A nanobody against an Hpt domain-containing protein

The surface that the nanobody covered was mostly helical, with hydrophobic side chains lying among arginines and acidic residues. It belonged to an Hpt domain-containing protein from Rhabdonatronobacter sediminivivens. All structures and shifts in binding described here were computed, and none was measured.

Target sequence: METSGNHSDEPGFCRESLEEFVSVMGEARASEWLDALAERLSSAFEDRNGDPSEIRNMAHSTVSRAGTLGFMELANRCAKLEQAITRRRNYVEELEDVRDEARRVMNVLSRLRVDLKREMRPDDD

Starting nanobody: EVQLVESGGGLVQPGGSLRLSCTASGMIDIIRSMGWYRQAPGNQRELAATIGLLGRITYADSVKGRFTISRDKNTVYLQMNSLKPEDTAVYYCHLYELDLGAEYEDYWGQGTQVTVSS

Backbone model:
């Protein structure tokens, strides 16, 4: 599968994954998944002192959804966080990495949500 | 940097057909939409057709039923049938990107001339 065109740094986003998901699942389902990811990221991972088991579960569930929607850097960081917790290692750095990327992705999703809302409405106004 | 390369323009008689293509290359994050705008001499650039991220297609009224836009990955096509002299214009490929810094960017091709004349 070809990457999106980010080249000199490892790609953080796979455009083909998002476009394939939209093509296969349709606009309503794609919008639901993007909204769900945005909602997850709005509050997830903010509590540095949160329960490690809950942090692991959030990271685990985010890997699949983020990766499917093309947010590969977020998925990779969540996978590393999950792995660190599962192996009972110090995970402070992995959590901060996830928080940083989640913030970036949330900013993108907030813009994209407006665009998706317009695409789903009848084109009369 | 994103580059758009158009092809397929030319001279045709009224009632003829042309197919434009445009391929995007470079570091592209989210393609919000791709499409075609056109500009006749003395006029402002106007939308002809766009296709968005979710596949929604928008046509200008003046081309609806005669033009068909489609997209395959980084390439957008415009099939132009039943061409009229009023379709004579420079056609510009357009890509509307949402980058990972959450900023929108417009990219434009250099334009390809379409001339419909007897």
């Amino acid at each position: 599968m070809e990457t999106s065109g980010n080249h000199s740094d490892e790609p953080g986003f796979c455009r083909e994954s998002l476009e394939e998901f939209v093509s296969v699942m349709g606009e309503a389902r794609a919008s639901e998944w993007l909204d769900a990811l945005a909602e997850r990221l709005s509050s997830a991972f903010e509590d540095r002192n949160g329960d490690p088991s809950e942090i692991r579960n959030m990271a685990h569930s985010t890997v699949s959804r983020a990766g499917t929607l093309g947010f590969m850097e977020l998925a990779n960081r969540c996978a590393k966080l999950e792995q660190a917790i599962t192996r009972r290692r110090n995970y402070v750095e992995e959590l901060e990495d996830v928080r940083d990327e989640a913030r970036r992705v949330m900013n993108v999703l907030s813009r994209l949500r407006v665009d998706l809302k317009r695409e789903m409405r009848p084109d009369d106004d | 940097e994103v580059q758009l390369v158009e092809s397929g323009g030319g001279l045709v008689q009224p009632g003829g057909s042309l197919r434009l293509s445009c391929t995007a290359s470079g570091m592209i994050d989210i393609i919000r939409s791709m499409g075609w705008y056109r500009q006749a001499p003395g006029n402002q650039r106007e939308l002809a057709a766009t296709i968005g991220l979710l596949g929604r297609i928008t046509y200008a009224d003046s081309v609806k039923g005669r033009f068909t836009i489609s997209r395959d990955k980084n390439t957008v096509y415009l099939q132009m049938n039943s061409l009229k002299p009023e379709d004579t214009a420079v056609y510009y490929c357009h890509l509307y990107e949402l980058d990972l810094g959450a900023e929108y960017e417009d990219y434009w091709g250099q334009g390809t001339q379409v001339t419909v004349s007897s």

Residues were numbered sequentially along each chain, without an antibody numbering scheme. The binder's CDR1 loop lay over target F13, R15 and D115, CDR2 reached target L116 and E119, and CDR3 ran along the target helix bearing V108, R111 and L112. Each variant was made from the working design, the best so far, and compared with it.

The first change was L54K in CDR2, where the leucine rested against target V22, E27 and L116. The variant was predicted to bind far worse, and it could not be placed reliably on the target. Although E27 offered an opposite charge, putting a lysine beside valine and leucine probably cost more than it returned.

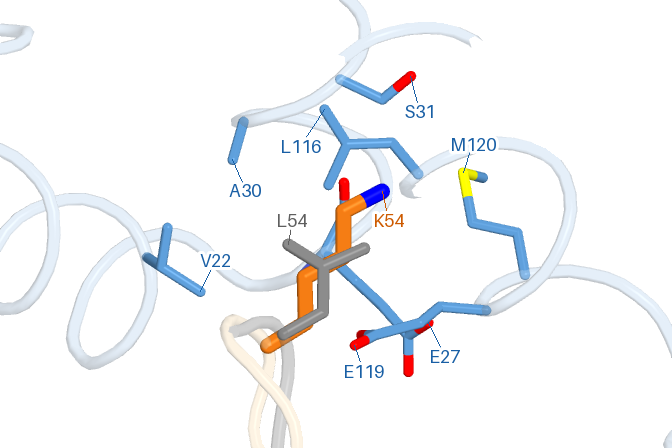
L54K laid onto the earlier pose near target V22, E27 and L116, with the old side chain gray, the new one orange and target residues blue. In every panel, a dashed line is a polar contact in that particular model; only those that persist from model to model count as bonds in the text.

R32Y replaced a CDR1 arginine that formed salt bridges with target D115 and E119 and a hydrogen bond to the D115 backbone. Predicted affinity decreased sharply. No dependable structure emerged, but tyrosine could not keep the salt bridges, and its rigid ring may have fitted too poorly against the helix to compensate.

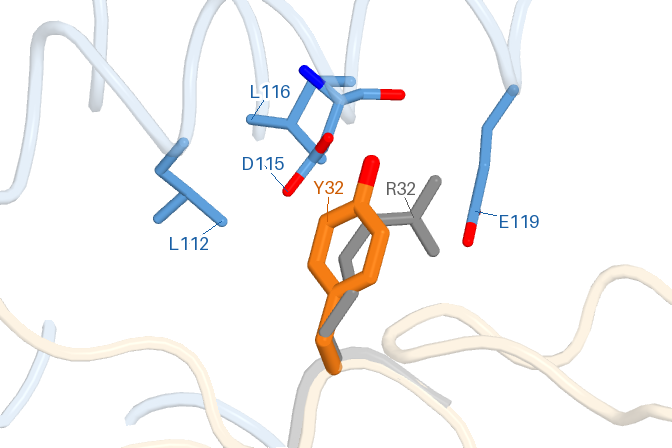
R32Y overlaid on the earlier pose, with target L112, D115, L116 and E119.

In CDR3, A102P changed an alanine that touched target N107 and V108 and hydrogen-bonded to R111 through its backbone. This was predicted to destabilize the complex severely, and the binding position became uncertain. Proline restricts the backbone and lacks an amide hydrogen, so it may have distorted a stretch of loop lying close to the helix.

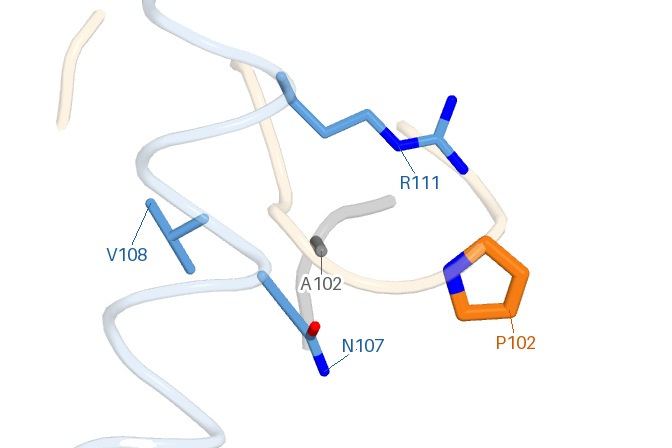
A102P superimposed on the earlier pose beside target N107, V108 and R111.

L98F, also in CDR3, altered a leucine nestled among target V108, R111 and L112. Predicted binding was much weaker, with no trustworthy arrangement of the chains. Phenylalanine kept the hydrophobic character, which suggested that its size or flat shape was the difficulty.

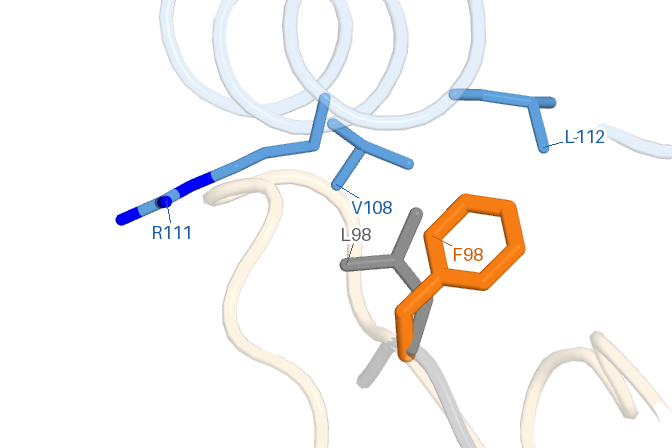
L98F on the earlier pose, among target V108, R111 and L112.

R56K exchanged one positive residue for another in CDR2, where the arginine leaned on target E119. The variant was predicted to bind better and became the working design. The lysine still touched E119 and added a hydrogen bond to the backbone of target R121, while the backbones of binder G55 and K56 now hydrogen-bonded to E119. Elsewhere, target L18 traded its contact with binder L53 for one with I30, binder M27 met target H7, and binder Y104 lost its bond to the target R111 backbone. The slimmer lysine may have let CDR2 settle around the glutamate.

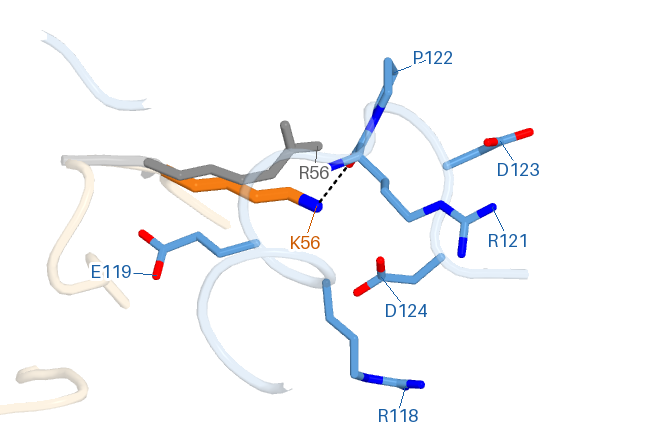
R56K with target R118, E119, R121 and P122.

Next came L53F, at a CDR2 leucine that now contacted target L116 and made a backbone hydrogen bond to E119. By the model, this variant was far less likely to bind. Its contacts could not be assigned with confidence, but the ring plausibly crowded the loop away from E119.

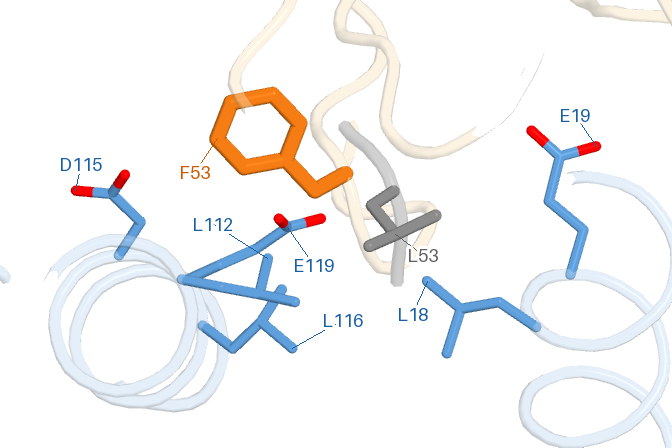
L53F laid onto the earlier pose near target L18, L112, L116 and E119.

L100M changed a CDR3 leucine that lay against target F13. Predicted affinity increased, and the change joined R56K in the working design. Methionine kept F13 and also reached target F71 and V108, although binder M27 lost touch with target H7. The longer, unbranched side chain apparently spread further across this hydrophobic patch.

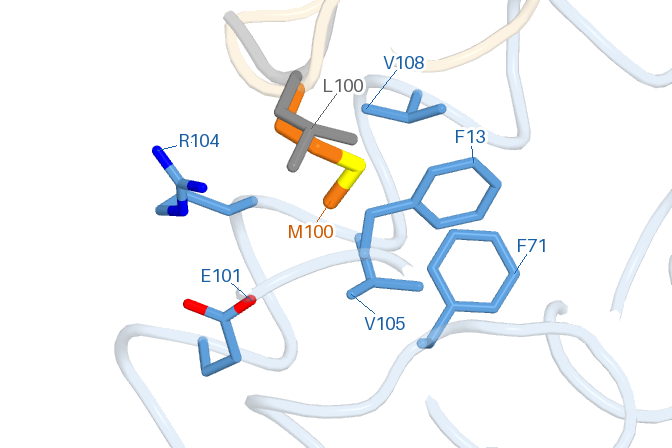
L100M with target F13, F71, V105 and V108.

R32L returned to the CDR1 arginine, which still lay against target D115 and paired with D115 and E119. The change was predicted to stabilize the complex and was carried forward. Leucine retained the contact with D115 and gave up the salt bridges. Such bridges often contribute little when exposed to water, and a compact aliphatic group may have sat more easily here. That made shape a likelier explanation than lost charge for the earlier tyrosine result.

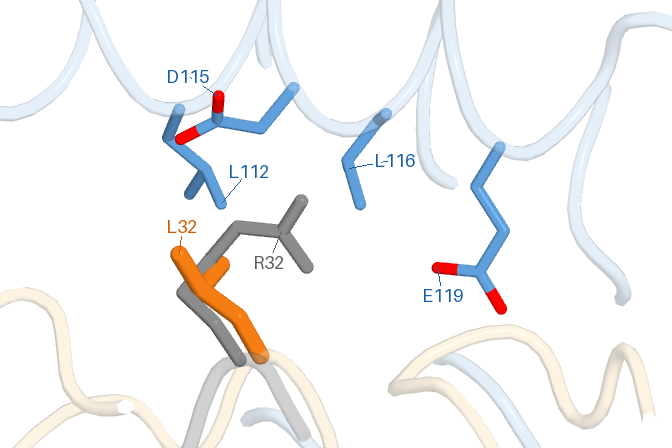
R32L with target L112, D115, L116 and E119.

A102V enlarged the CDR3 alanine that sat by target N107 and V108 with its backbone bonded to R111. The variant was predicted to bind worse and was set aside. Valine touched those same residues, but the hydrogen bond disappeared, as did the contact between binder L98 and target V108. Branching probably held the loop off the helix, a milder disturbance than proline had caused.

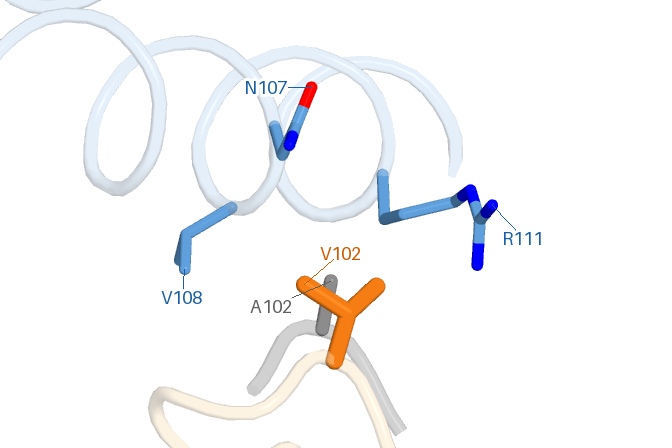
A102V beside target N107, V108 and R111.

G52L added a side chain to a CDR2 glycine that only grazed target E119. Predicted affinity decreased steeply, and the model found no convincing complex. Direct contacts did not explain this, though the loop may have needed glycine's small size or backbone freedom.

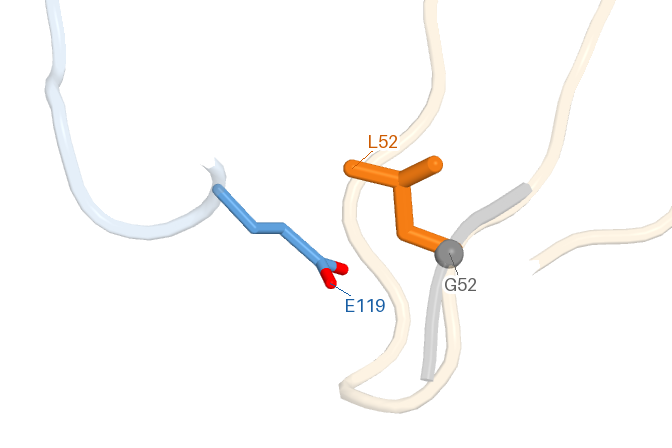
G52L overlaid on the earlier pose next to target E119.

With L98N, a polar amide replaced the CDR3 leucine that contacted target V108, R111 and L112. Predicted binding was far weaker, and the nanobody's placement was unresolved. Asparagine probably made a poor partner for these largely nonpolar surfaces. Together with L98F, the result suggested that both the hydrophobicity and the shape of leucine mattered.

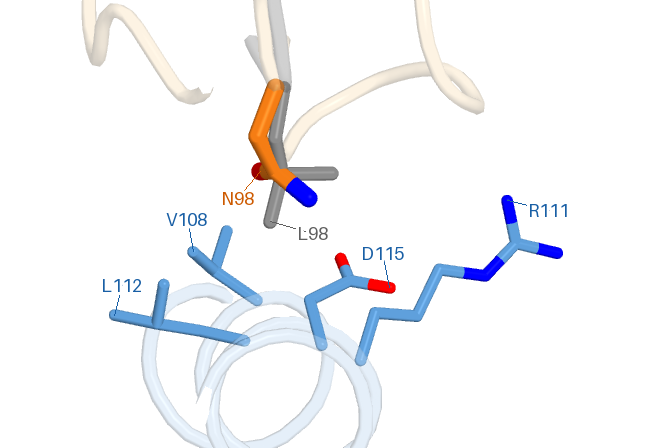
L98N on the earlier pose, with target V108, R111, L112 and D115.

M100Y put an aromatic ring where the binder's methionine spanned target F13, F71 and V108. Predicted affinity was about the same, so methionine stayed. Tyrosine kept those partners, added target G12, E101 and R104, and hydrogen-bonded to E101. However, binder D29 lost target F13 and binder L98 lost target V108, so gains and losses may have cancelled.

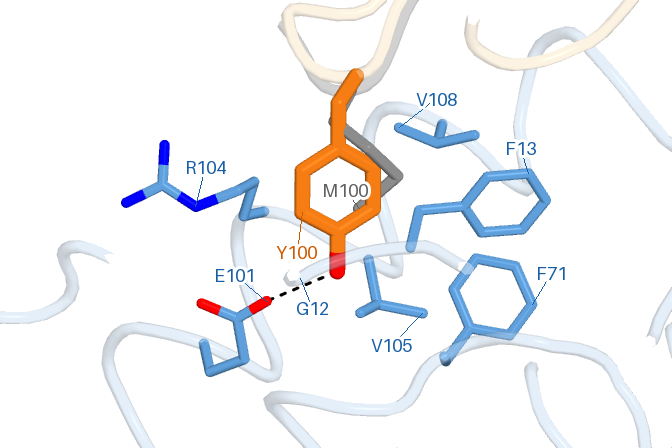
M100Y among target G12, F13, F71, E101, R104 and V108.

L54F revisited the CDR2 leucine, by now touching target E27, L116, E119 and M120, with a backbone hydrogen bond to E119. The variant was predicted to bind about as well as the working design and was not adopted. Phenylalanine preserved these interactions and extended to target V22 and A30, while the binder M100 backbone gained a bond to target R104. Considered alongside L54K, this implied that nonpolar character mattered more here than extra bulk.

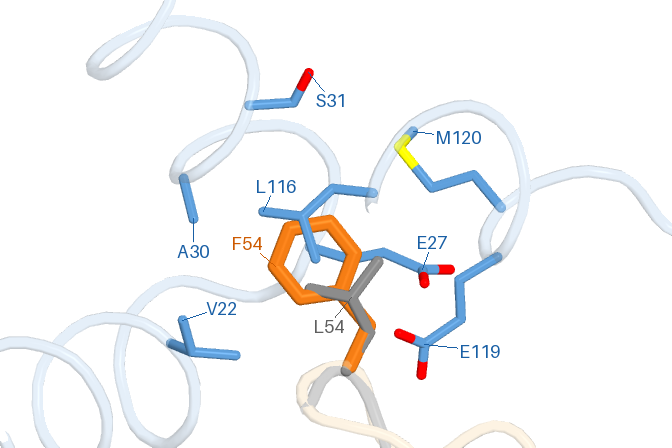
L54F with target V22, E27, A30, L116, E119 and M120.

M27R placed a charge at a CDR1 methionine that no longer had a consistent partner on the target. Predicted binding was essentially unchanged, and methionine was retained. Arginine found no lasting contact either, presumably because the position lay at the edge of the interface.

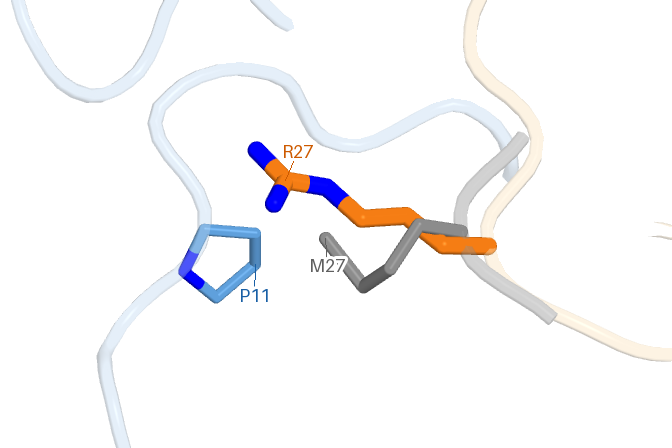
M27R with target P11.

G55S changed the CDR2 glycine whose backbone hydrogen-bonded to target E119. By the model, the variant was about equally likely to bind, and glycine remained. Serine only brushed E119, which suggested that this particular bond was dispensable while neighbouring residues held the glutamate.

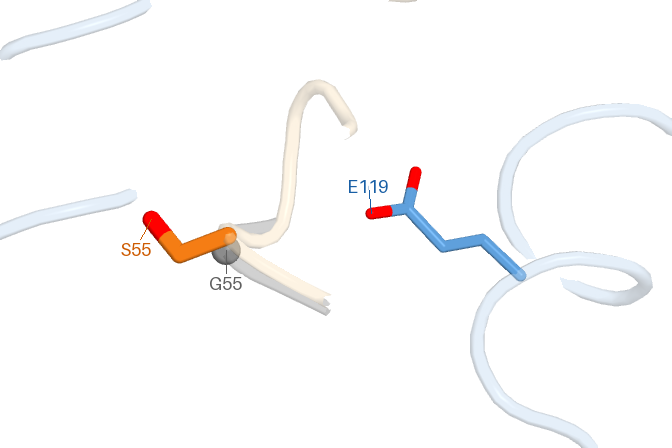
G55S beside target E119.

I31N replaced a CDR1 isoleucine that lay against target R15. The change was predicted to destabilize the complex greatly. Asparagine left R15 and made only marginal contact with target E19. The hydrogen bonds to R15 from the binder D29 backbone and framework N74 also vanished, although binder L53 gained contact with E19. Isoleucine had probably braced the arginine where those polar partners could reach it.

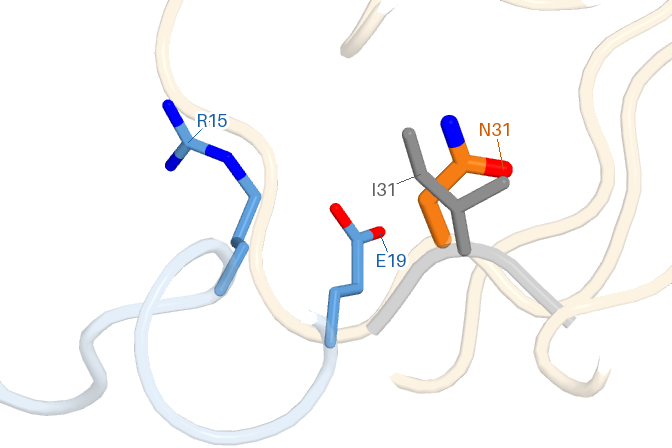
I31N with target R15 and E19.

M27W introduced a large ring at the CDR1 methionine, which still lacked any persistent target contact. Predicted affinity hardly moved, and the working design stood. Tryptophan reached target P11, but such a peripheral contact apparently added little, consistent with the arginine result.

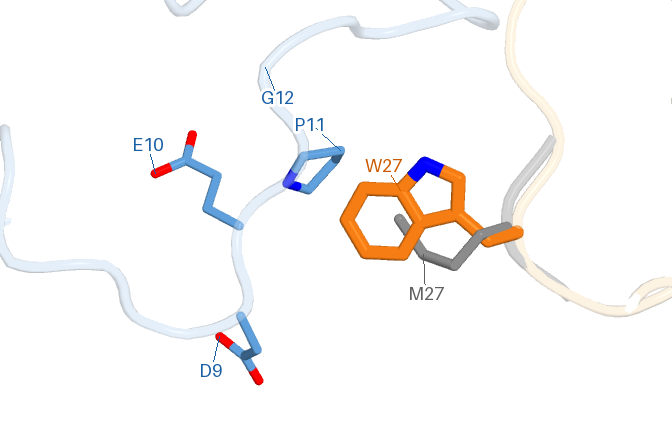
M27W near target D9, E10, P11 and G12.

The best design overall carried R32L/R56K/L100M. It was predicted to bind far better than the starting nanobody, and its interface was modelled with confidence.

Final nanobody: EVQLVESGGGLVQPGGSLRLSCTASGMIDIILSMGWYRQAPGNQRELAATIGLLGKITYADSVKGRFTISRDKNTVYLQMNSLKPEDTAVYYCHLYELDMGAEYEDYWGQGTQVTVSS

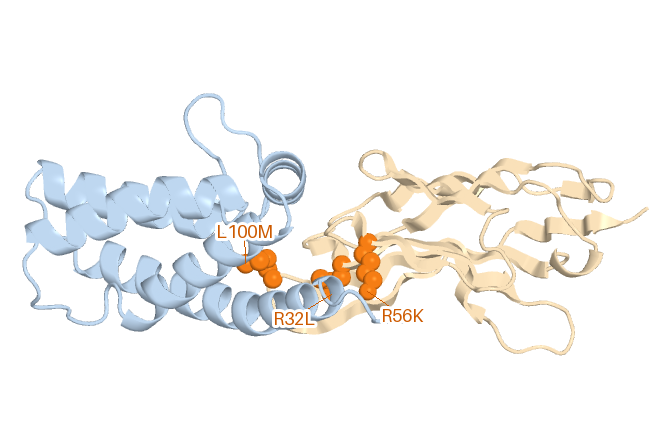
The whole final complex, with the target pale blue, the binder pale orange and the R32L/R56K/L100M side chains as orange spheres.

Taken together, the predictions favored a binder that met this target with well-fitted nonpolar side chains while hydrogen-bonding to its R15, R111 and E119. In CDR1, that meant isoleucine at 31 against target R15 and leucine at 32 beside target D115. In CDR2, it meant glycine at 52, leucine at 53, leucine or phenylalanine at 54 and lysine at 56, with the loop backbone gathered around target E119. In CDR3, it meant leucine at 98 against target V108 and L112, methionine or tyrosine at 100 over target F13 and F71, and a small alanine at 102. Binder positions 27 and 55 tolerated the changes tried without benefiting from them.

The predictions disfavored aromatic rings at binder positions 32, 53 and 98, polar or charged replacements at 31, 54 and 98, and added bulk or rigidity at 52 and 102. Extra contacts alone did not ensure stronger predicted binding, and the favored side chains appeared to be those that let each loop lie close to the target.